The target is an HTH HARE-type domain-containing protein.

Target sequence: MYSATITLLNAKENIMSHKGYTYLDLIEEVLREEKCEMTIPEIWEYALKMRLDKKLISVGKTPENTLNASIRRHIASASHVRFKQTSKKPAKYYLND

Starting minibinder sequence: DEDLEEQINKVGDKIFDKLQKLEEIKELVNLFFQAVDGGVNEKYAIQFAEIMKKEFAEGDPELAKLFDRLIELLKKREEERKKQQ

Co-folded model of the target and the binder:
């Protein structure tokens, strides 16, 4: 128990010291600039216009899929949720301020 | 040939589903998937995944296999990124 807790704490601190600009940061920046609910494709389109993709450590071949997975997992799991889903057809998101 | 990012997302969702039920580790799981989703260089995400496997997959062979697959896929993503650099 003690050893496991210390190991996890060290891993968390190591990740935090190497963490850069994430897809969640990109989503937040787009939504704060545009000030309206948006779909995932719209968020990515505006991120490209704002050149925010250049701030990401790594961009895969299907960034919209990664955006979708990131925001969905975040909303489902985080203690302090940064975003909320505001509609379902189509799925739209906004800041959870 | 399924896209590497999609393979990572699918394995990640299965790991997430198994871990999300543990209320006390929600912030840890959130941080882990930020790392998996490109928030750090892959070597750090791989190191974190190894630790997560040791801490949470003991006694759960299915979860251990999912972590092993995720680590394999992250190593592939690291190699592909290096070729593009």
């Amino acid at each position: 128990m003690y050893s496991a807790t210390i190991t996890l704490l060290n891993a968390k601190e190591n990740i935090m010291s190497h963490k850069g600009y994430t897809y969640l940061d990109l989503i937040e920046e787009v939504l704060r600039e545009e000030k309206c609910e948006m779909t995932i494709p719209e968020i990515w389109e505006y991120a490209l216009k704002m050149r925010l993709d250049k701030k990401l450590i790594s961009v895969g071949k299907t960034p919209e899929n990664t955006l979708n997975a990131s925001i969905r997992r975040h909303i489902a799991s985080a203690s302090h949720v940064r975003f909320k889903q505001t509609s379902k057809k189509p799925a739209k998101y906004y800041l959870n301020d | 040939d399924e896209d590497l990012e999609e393979q990572i997302n699918k394995v990640g969702d299965k790991i997430f589903d198994k871990l999300q039920k543990l209320e006390e580790i929600k912030e840890l799981v959130n941080l882990f998937f930020q790392a998996v989703d490109g928030g750090v260089n892959e070597k750090y995400a791989i190191q974190f995944a190894e630790i997560m496997k040791k801490e949470f997959a003991e006694g759960d062979p299915e979860l251990a296999k999912l972590f092993d697959r995720l680590i394999e896929l992250l190593k592939k993503r690291e190699e592909e990124r290096k070729k593009q650099q």

All structures and binding effects described here are computed predictions, not measurements.

Q: What does F33Y+D37G+E55F do to the starting design?

A: Predicted binding is greatly reduced, so the starting design stays. In the binder's helix 2, Phe33 rests against target Arg73, while Asp37 forms a salt bridge with that arginine and a hydrogen bond with target Ser70. Glu55 in helix 3 lies against target Ala4 and Leu8. The candidate cannot be placed reliably, so its contacts are unknown, though losing the Asp37 carboxylate is a plausible cost.

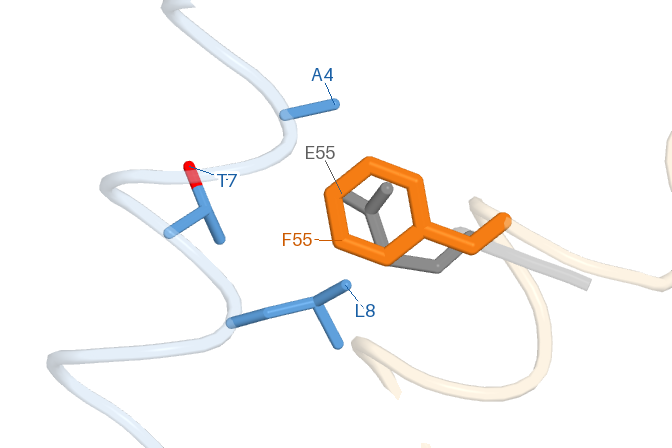
E55F beside target Ala4, Thr7 and Leu8, with the old side chain gray, the new one orange and target residues blue. Each close-up shows one of several predicted models, with close polar atoms joined by dashes; some don't hold up in repeat predictions, and the text doesn't count them.

Q: How does F16H+N30D fare?

A: Predicted binding is improved, making this the best design so far. In helix 1, binder Phe16 lies against target Arg73, Ala76 and Ser77. Histidine keeps a ring there and adds hydrogen bonds to Ser77 and the Arg73 backbone. In helix 2, Asp30 stays against target Ala78 and gains a hydrogen bond to His74. Either substitution may suit this polar patch better.

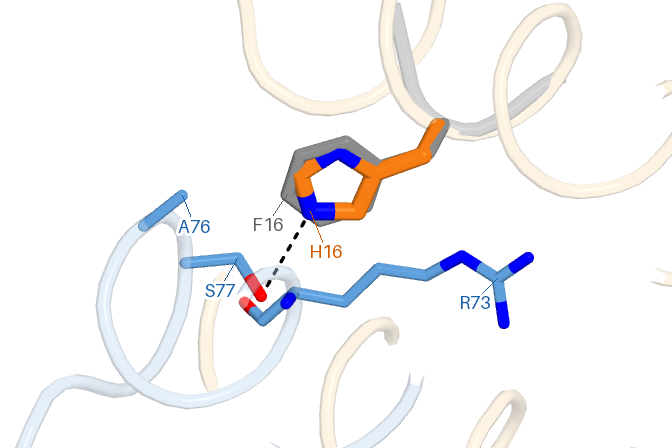
F16H with target Arg73, Ala76 and Ser77.

Q: What about D3Q+H16Y?

A: The pair greatly reduces predicted binding and is dropped. Near the binder's N-terminus, Gln3 loses the hydrogen bond that Asp3 makes to target Thr62. Tyr16 touches target Ala76 and Ser77 but makes neither of histidine's hydrogen bonds. Both larger side chains may be poorly shaped to meet these partners.

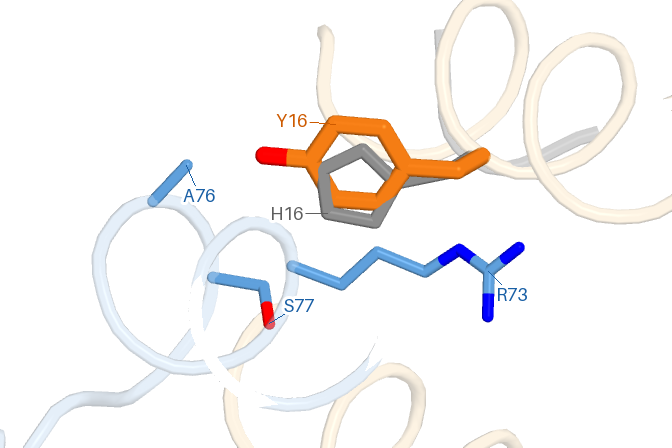
H16Y with target Arg73, Ala76 and Ser77.

Q: What happens with N9E+V40L?

A: Predicted binding is sharply reduced, and neither substitution is kept. In helix 1, Glu9 loses the contacts that Asn9 has with target Ala69 and Arg73. In the loop after helix 2, Val40 sits against target Ile15 and Lys19, whereas leucine meets His18. The whole binder shifts, and its Asp13 loses a salt bridge to target Arg73, suggesting a disturbance well beyond the substituted sites.

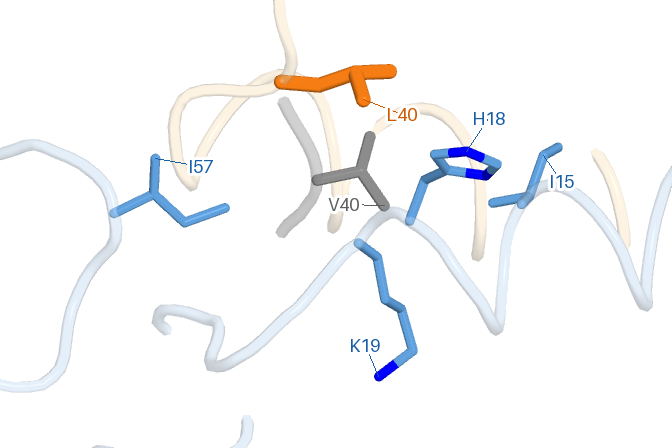
V40L among target Ile15, His18, Lys19 and Ile57.

Q: How does G39S+R81S compare with the best design so far?

A: It reduces predicted binding and is set aside. Binder Ser39 keeps the loop's backbone hydrogen bond to target Gly20 and adds contact with Thr22, while Ser81 in helix 4 gives up a faint contact with target Ser58. Nearby, binder Asp37 loses its salt bridge to target Arg73, which may outweigh the gains.

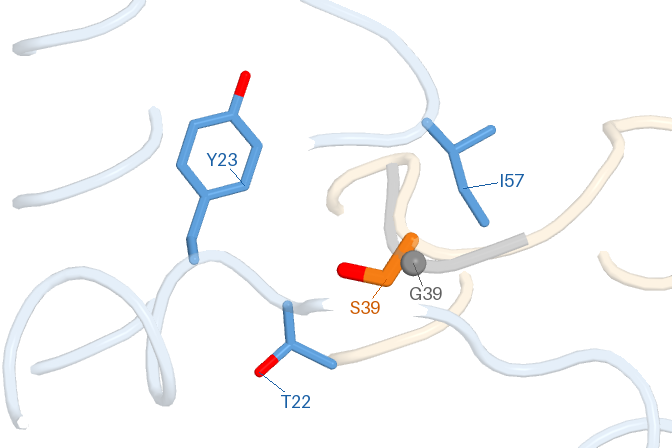
G39S near target Thr22, Tyr23 and Ile57.

Q: What is the effect of A35Q+F48W?

A: Predicted binding is reduced, so the pair is discarded. Binder Ala35 in helix 2 and Phe48 in helix 3 both cover target Ile15. Gln35 turns instead to target Lys19 and the Gly20 backbone. Trp48 keeps Ile15 but leaves target Ala11 for Asn14 and His18. Binder Val40 also loses Ile15, so new hydrogen bonds may come at the expense of a snug hydrophobic fit.

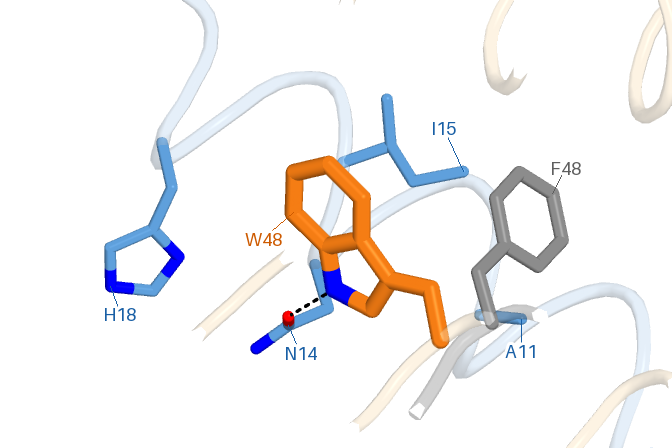
F48W with target Ala11, Asn14, Ile15 and His18.

Q: Where does V40D+I51V lead?

A: To greatly reduced predicted binding, and the best design so far stands. Binder Asp40 only grazes target Ile57, abandoning valine's contacts with Ile15 and Lys19. In helix 3, the shorter Val51 no longer reaches target Ala11. Putting a charge where valine covers a hydrophobic surface is probably costly, although this candidate cannot separate the two effects.

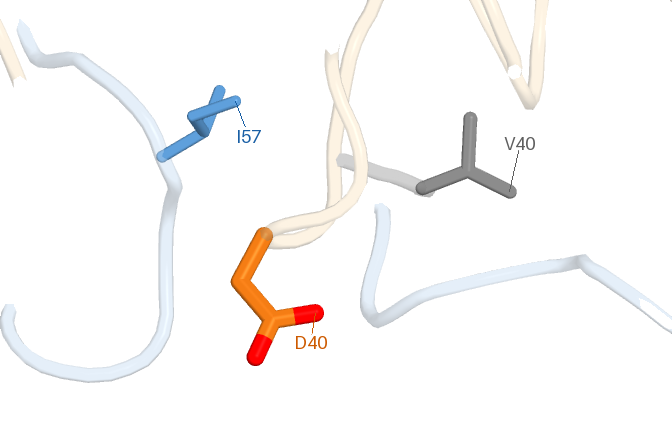
V40D near target Ile57, with the old binder laid onto the new pose.

Q: What does Q20P+D30Y+F56L do?

A: Predicted binding is essentially unchanged, and the candidate is not adopted. Binder Tyr30 trades the hydrogen bond to target His74 for one to Arg82, and lies against Leu24 and His74. Leu56 in helix 3 preserves contact with target Leu8, while Pro20 in helix 1 loses only a marginal touch on target Ala76. Binder His16 also loses some contacts, so gains and losses may cancel.

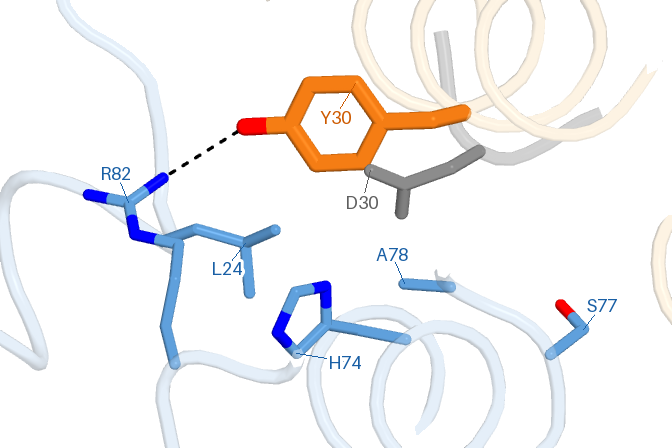
D30Y among target Leu24, His74, Ser77, Ala78 and Arg82.

Q: What comes of shortening two acidic side chains with E5D+E27D?

A: Predicted binding is improved, and both substitutions carry forward. In helix 2, binder Glu27 only brushes the target, whereas Asp27 hydrogen-bonds to both the side chain and backbone of target Ser79. In helix 1, Asp5 has only light contacts, losing glutamate's hydrogen bond to target Thr66. The contacts point toward position 27, but neither substitution is tested alone.

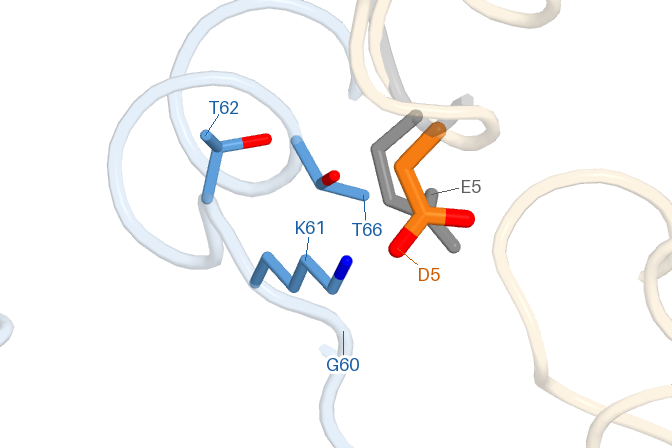
E5D beside target Gly60, Lys61, Thr62 and Thr66.

Q: How does L22I+I51V fare?

A: This candidate leaves predicted binding about unchanged and is not kept. Binder Ile22, in a loop, gains contact with target Tyr2. Val51 touches target Thr7, Leu8 and Ala11, just as isoleucine now does. Valine thus seems tolerable here, hinting that V40D is the more damaging half of V40D+I51V.

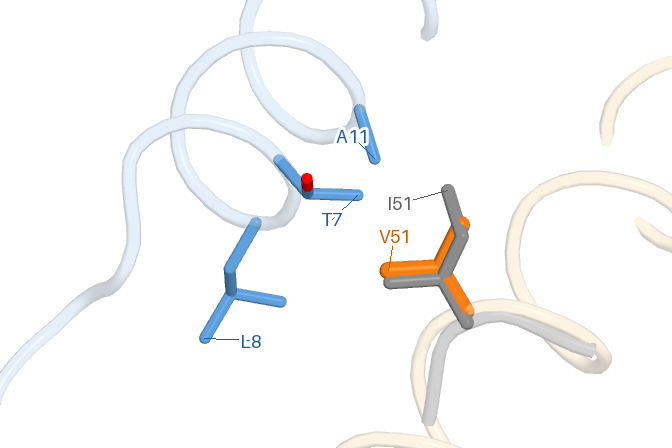
I51V against target Thr7, Leu8 and Ala11.

Q: And D27Q+D37E+Y44M?

A: Predicted binding is greatly reduced, and all three are dropped. They alter binder Asp27, bonded to target Ser79; binder Asp37, bonded to target Ser70 and Arg73; and helix 3's Tyr44, resting on target His18. No trustworthy bound arrangement emerges, so new contacts cannot explain the result. Glutamate retains the charge at position 37, but its extra length may misplace it.

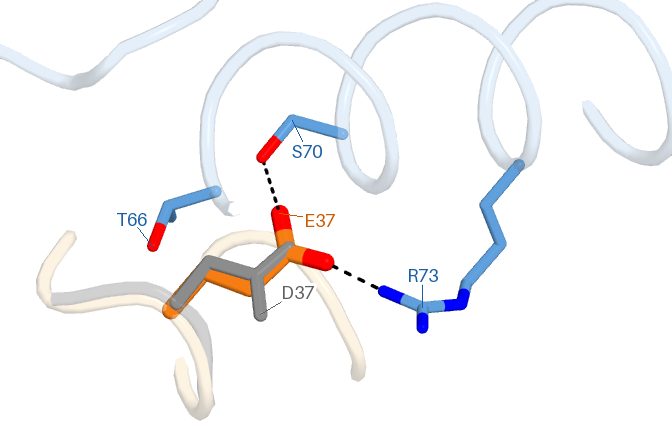
D37E with target Thr66, Ser70 and Arg73.

Q: What happens with E6D+N9R+G39I?

A: The trio strongly reduces predicted binding and is discarded. In helix 1, Asp6 keeps target Thr62 but loses Asn65, while Arg9 makes closer contacts than asparagine with target Asn65, Ala69 and Arg73. Binder Ile39 retains its backbone bond and adds contact with target Lys19 and Thr22. Accommodating these bulkier residues may carry a cost elsewhere: binder Asp3 loses its hydrogen bond to target Thr62, and binder Asp13 its salt bridge to target Arg72.

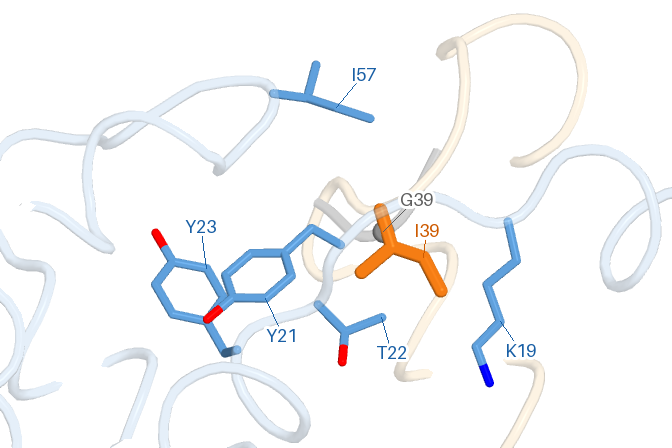
G39I among target Lys19, Tyr21, Thr22, Tyr23 and Ile57.

Q: How does Q34N+E55Y compare?

A: Predicted binding is greatly reduced, so nothing carries forward. In helix 2, Gln34 rests on target Leu24, which the shorter asparagine scarcely reaches. Binder Tyr55 spreads over target Ala4, Thr7 and Leu8, where glutamate only skims Leu8. However, binder Leu31, Asp37 and Ile51 each lose a contact, suggesting a poorer overall fit.

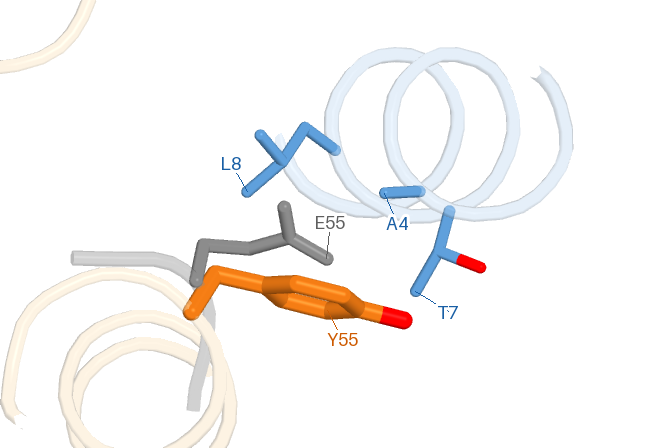
E55Y beside target Ala4, Thr7 and Leu8.

Q: What is the effect of G12V+Y44F?

A: A large reduction in predicted binding rules the pair out. In helix 1, Val12 presses against target Arg73, which glycine hardly touches. Binder Phe44 lacks tyrosine's hydroxyl but still meets target His18. Binder Asp13 loses its salt bridge to target Arg72, possibly through crowding by valine, but these modest changes do not fully explain the drop.

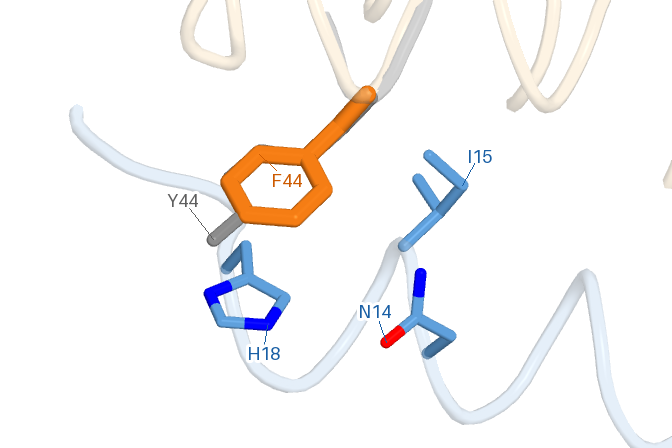
Y44F with target Asn14, Ile15 and His18.

Q: What about D3S+N41P+Y44Q?

A: Predicted binding is improved, and this becomes the best design so far. Binder Ser3 keeps the hydrogen bond to target Thr62, and Gln44 keeps the contact with target His18. Pro41, like asparagine, touches the target only lightly but may stiffen the loop before helix 3. Binder Asp5 and Asn9 gain hydrogen bonds to the backbone of target Thr62 and Asn65, respectively, although binder Glu6 loses its bond to Asn65. Helix 1 may be better seated, but no single substitution can take the credit.

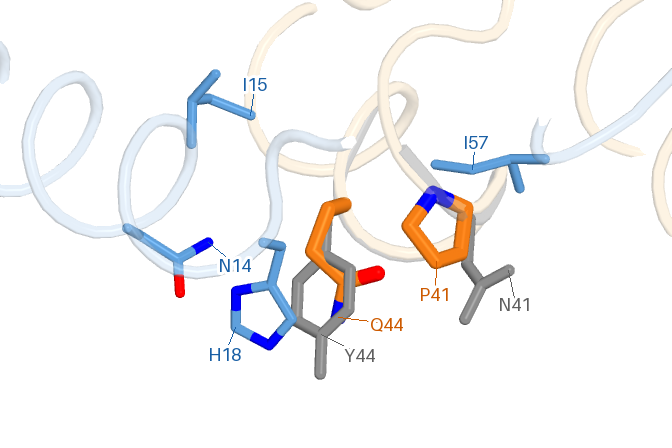
Y44Q and N41P near target Asn14, Ile15, His18 and Ile57.

Q: What does D27E+M52L do?

A: It greatly reduces predicted binding and is not adopted. Beforehand, binder Asp27 bonds to target Ser79, and Met52 in helix 3 grazes target Leu8. The candidate's placement is too uncertain to read contacts from. Lengthening residue 27 may break the Ser79 bonds, yet earlier designs dock with Glu27, so Leu52 or the combination may also matter.

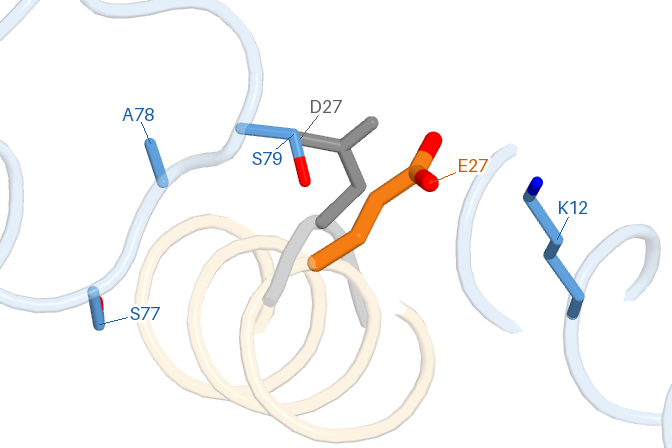
D27E with target Lys12, Ser77, Ala78 and Ser79.

Q: How does N9G+R81K fare?

A: Predicted binding is reduced, and the pair is dropped. Binder Asn9 hydrogen-bonds to the side chain and backbone of target Asn65 and touches Ala69. Glycine loses all of this and may also loosen helix 1. New hydrogen bonds from binder Lys81 to target Ser58 and from binder Glu6 to target Asn65 apparently do not compensate.

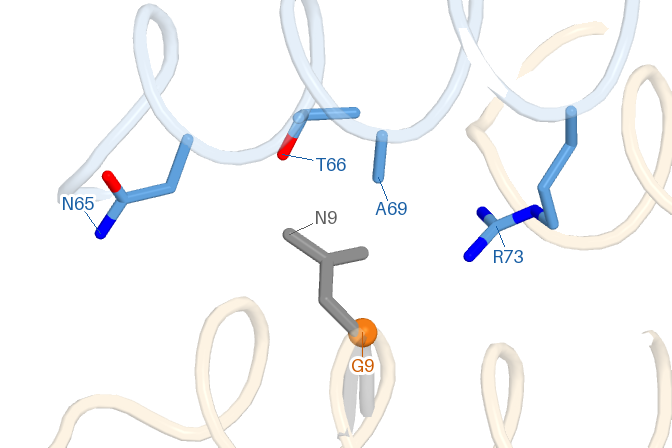
N9G near target Asn65, Thr66, Ala69 and Arg73.

Q: What happens with E6S+Q44R?

A: This candidate reduces predicted binding and is not kept. Binder Arg44 stays against target His18 and adds hydrogen bonds to it and Asn14. However, binder Ser6 loses glutamate's contact with target Asn65, and the neighboring Asp5 loses its hold on target Gly60 and the backbone of Lys61 and Thr62. Loosening the start of helix 1 probably costs more than arginine adds.

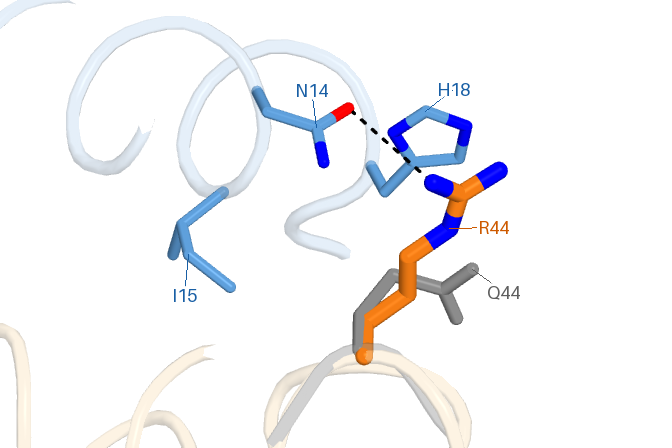
Q44R with target Asn14, Ile15 and His18.

The best design overall carries D3S+E5D+F16H+E27D+N30D+N41P+Y44Q. Its predicted binding is greatly improved over the start, and its interface is modelled with confidence.

Final sequence: DESLDEQINKVGDKIHDKLQKLEEIKDLVDLFFQAVDGGVPEKQAIQFAEIMKKEFAEGDPELAKLFDRLIELLKKREEERKKQQ

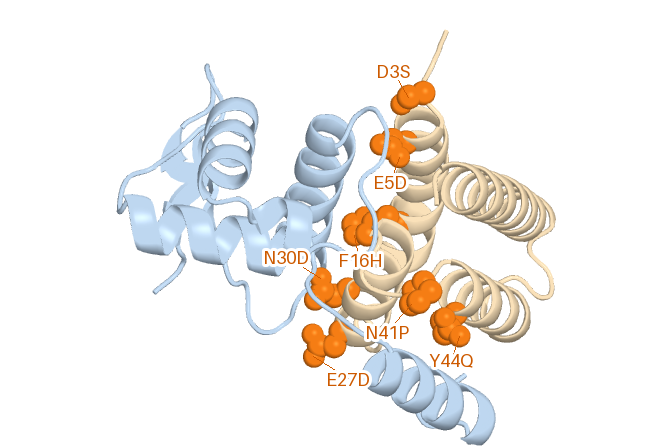
The whole final complex, with the target pale blue, the binder pale orange and side chains that differ from the start as orange spheres.

The predictions favor a binder that meets this target's polar surface with compact hydrogen-bonding side chains. Binder Ser3 and Asp5 engage the target loop around Thr62, Asn9 meets target Asn65, His16 meets target Ser77, and Asp27 meets target Ser79. Binder Asp30 bonds to target His74, though tyrosine appears tolerable there. Target Arg73 is held by the binder's acidic Asp13 and Asp37, with Phe33 alongside.

Along target Leu8, Ala11 and Ile15, the predictions favor closely fitted hydrophobic residues: binder Leu28, Leu31, Ala35, Val40, Phe48, Ile51 and Phe56, with apparent room for smaller ones at 51 and 56. Binder Gly39 supplies a backbone bond to target Gly20, while glutamines at 34 and 44 rest on target Leu24 and His18.

Because the substitutions come in groups, the warnings are inferences. The predictions disfavor candidates that replace binder Asn9, Asp27 or Asp37, put tyrosine at 16 or an aromatic ring at 55, add bulk at 12, 35, 39 or 40, or place a charge at 40. An extra local contact seldom improves predicted binding when established contacts elsewhere are lost.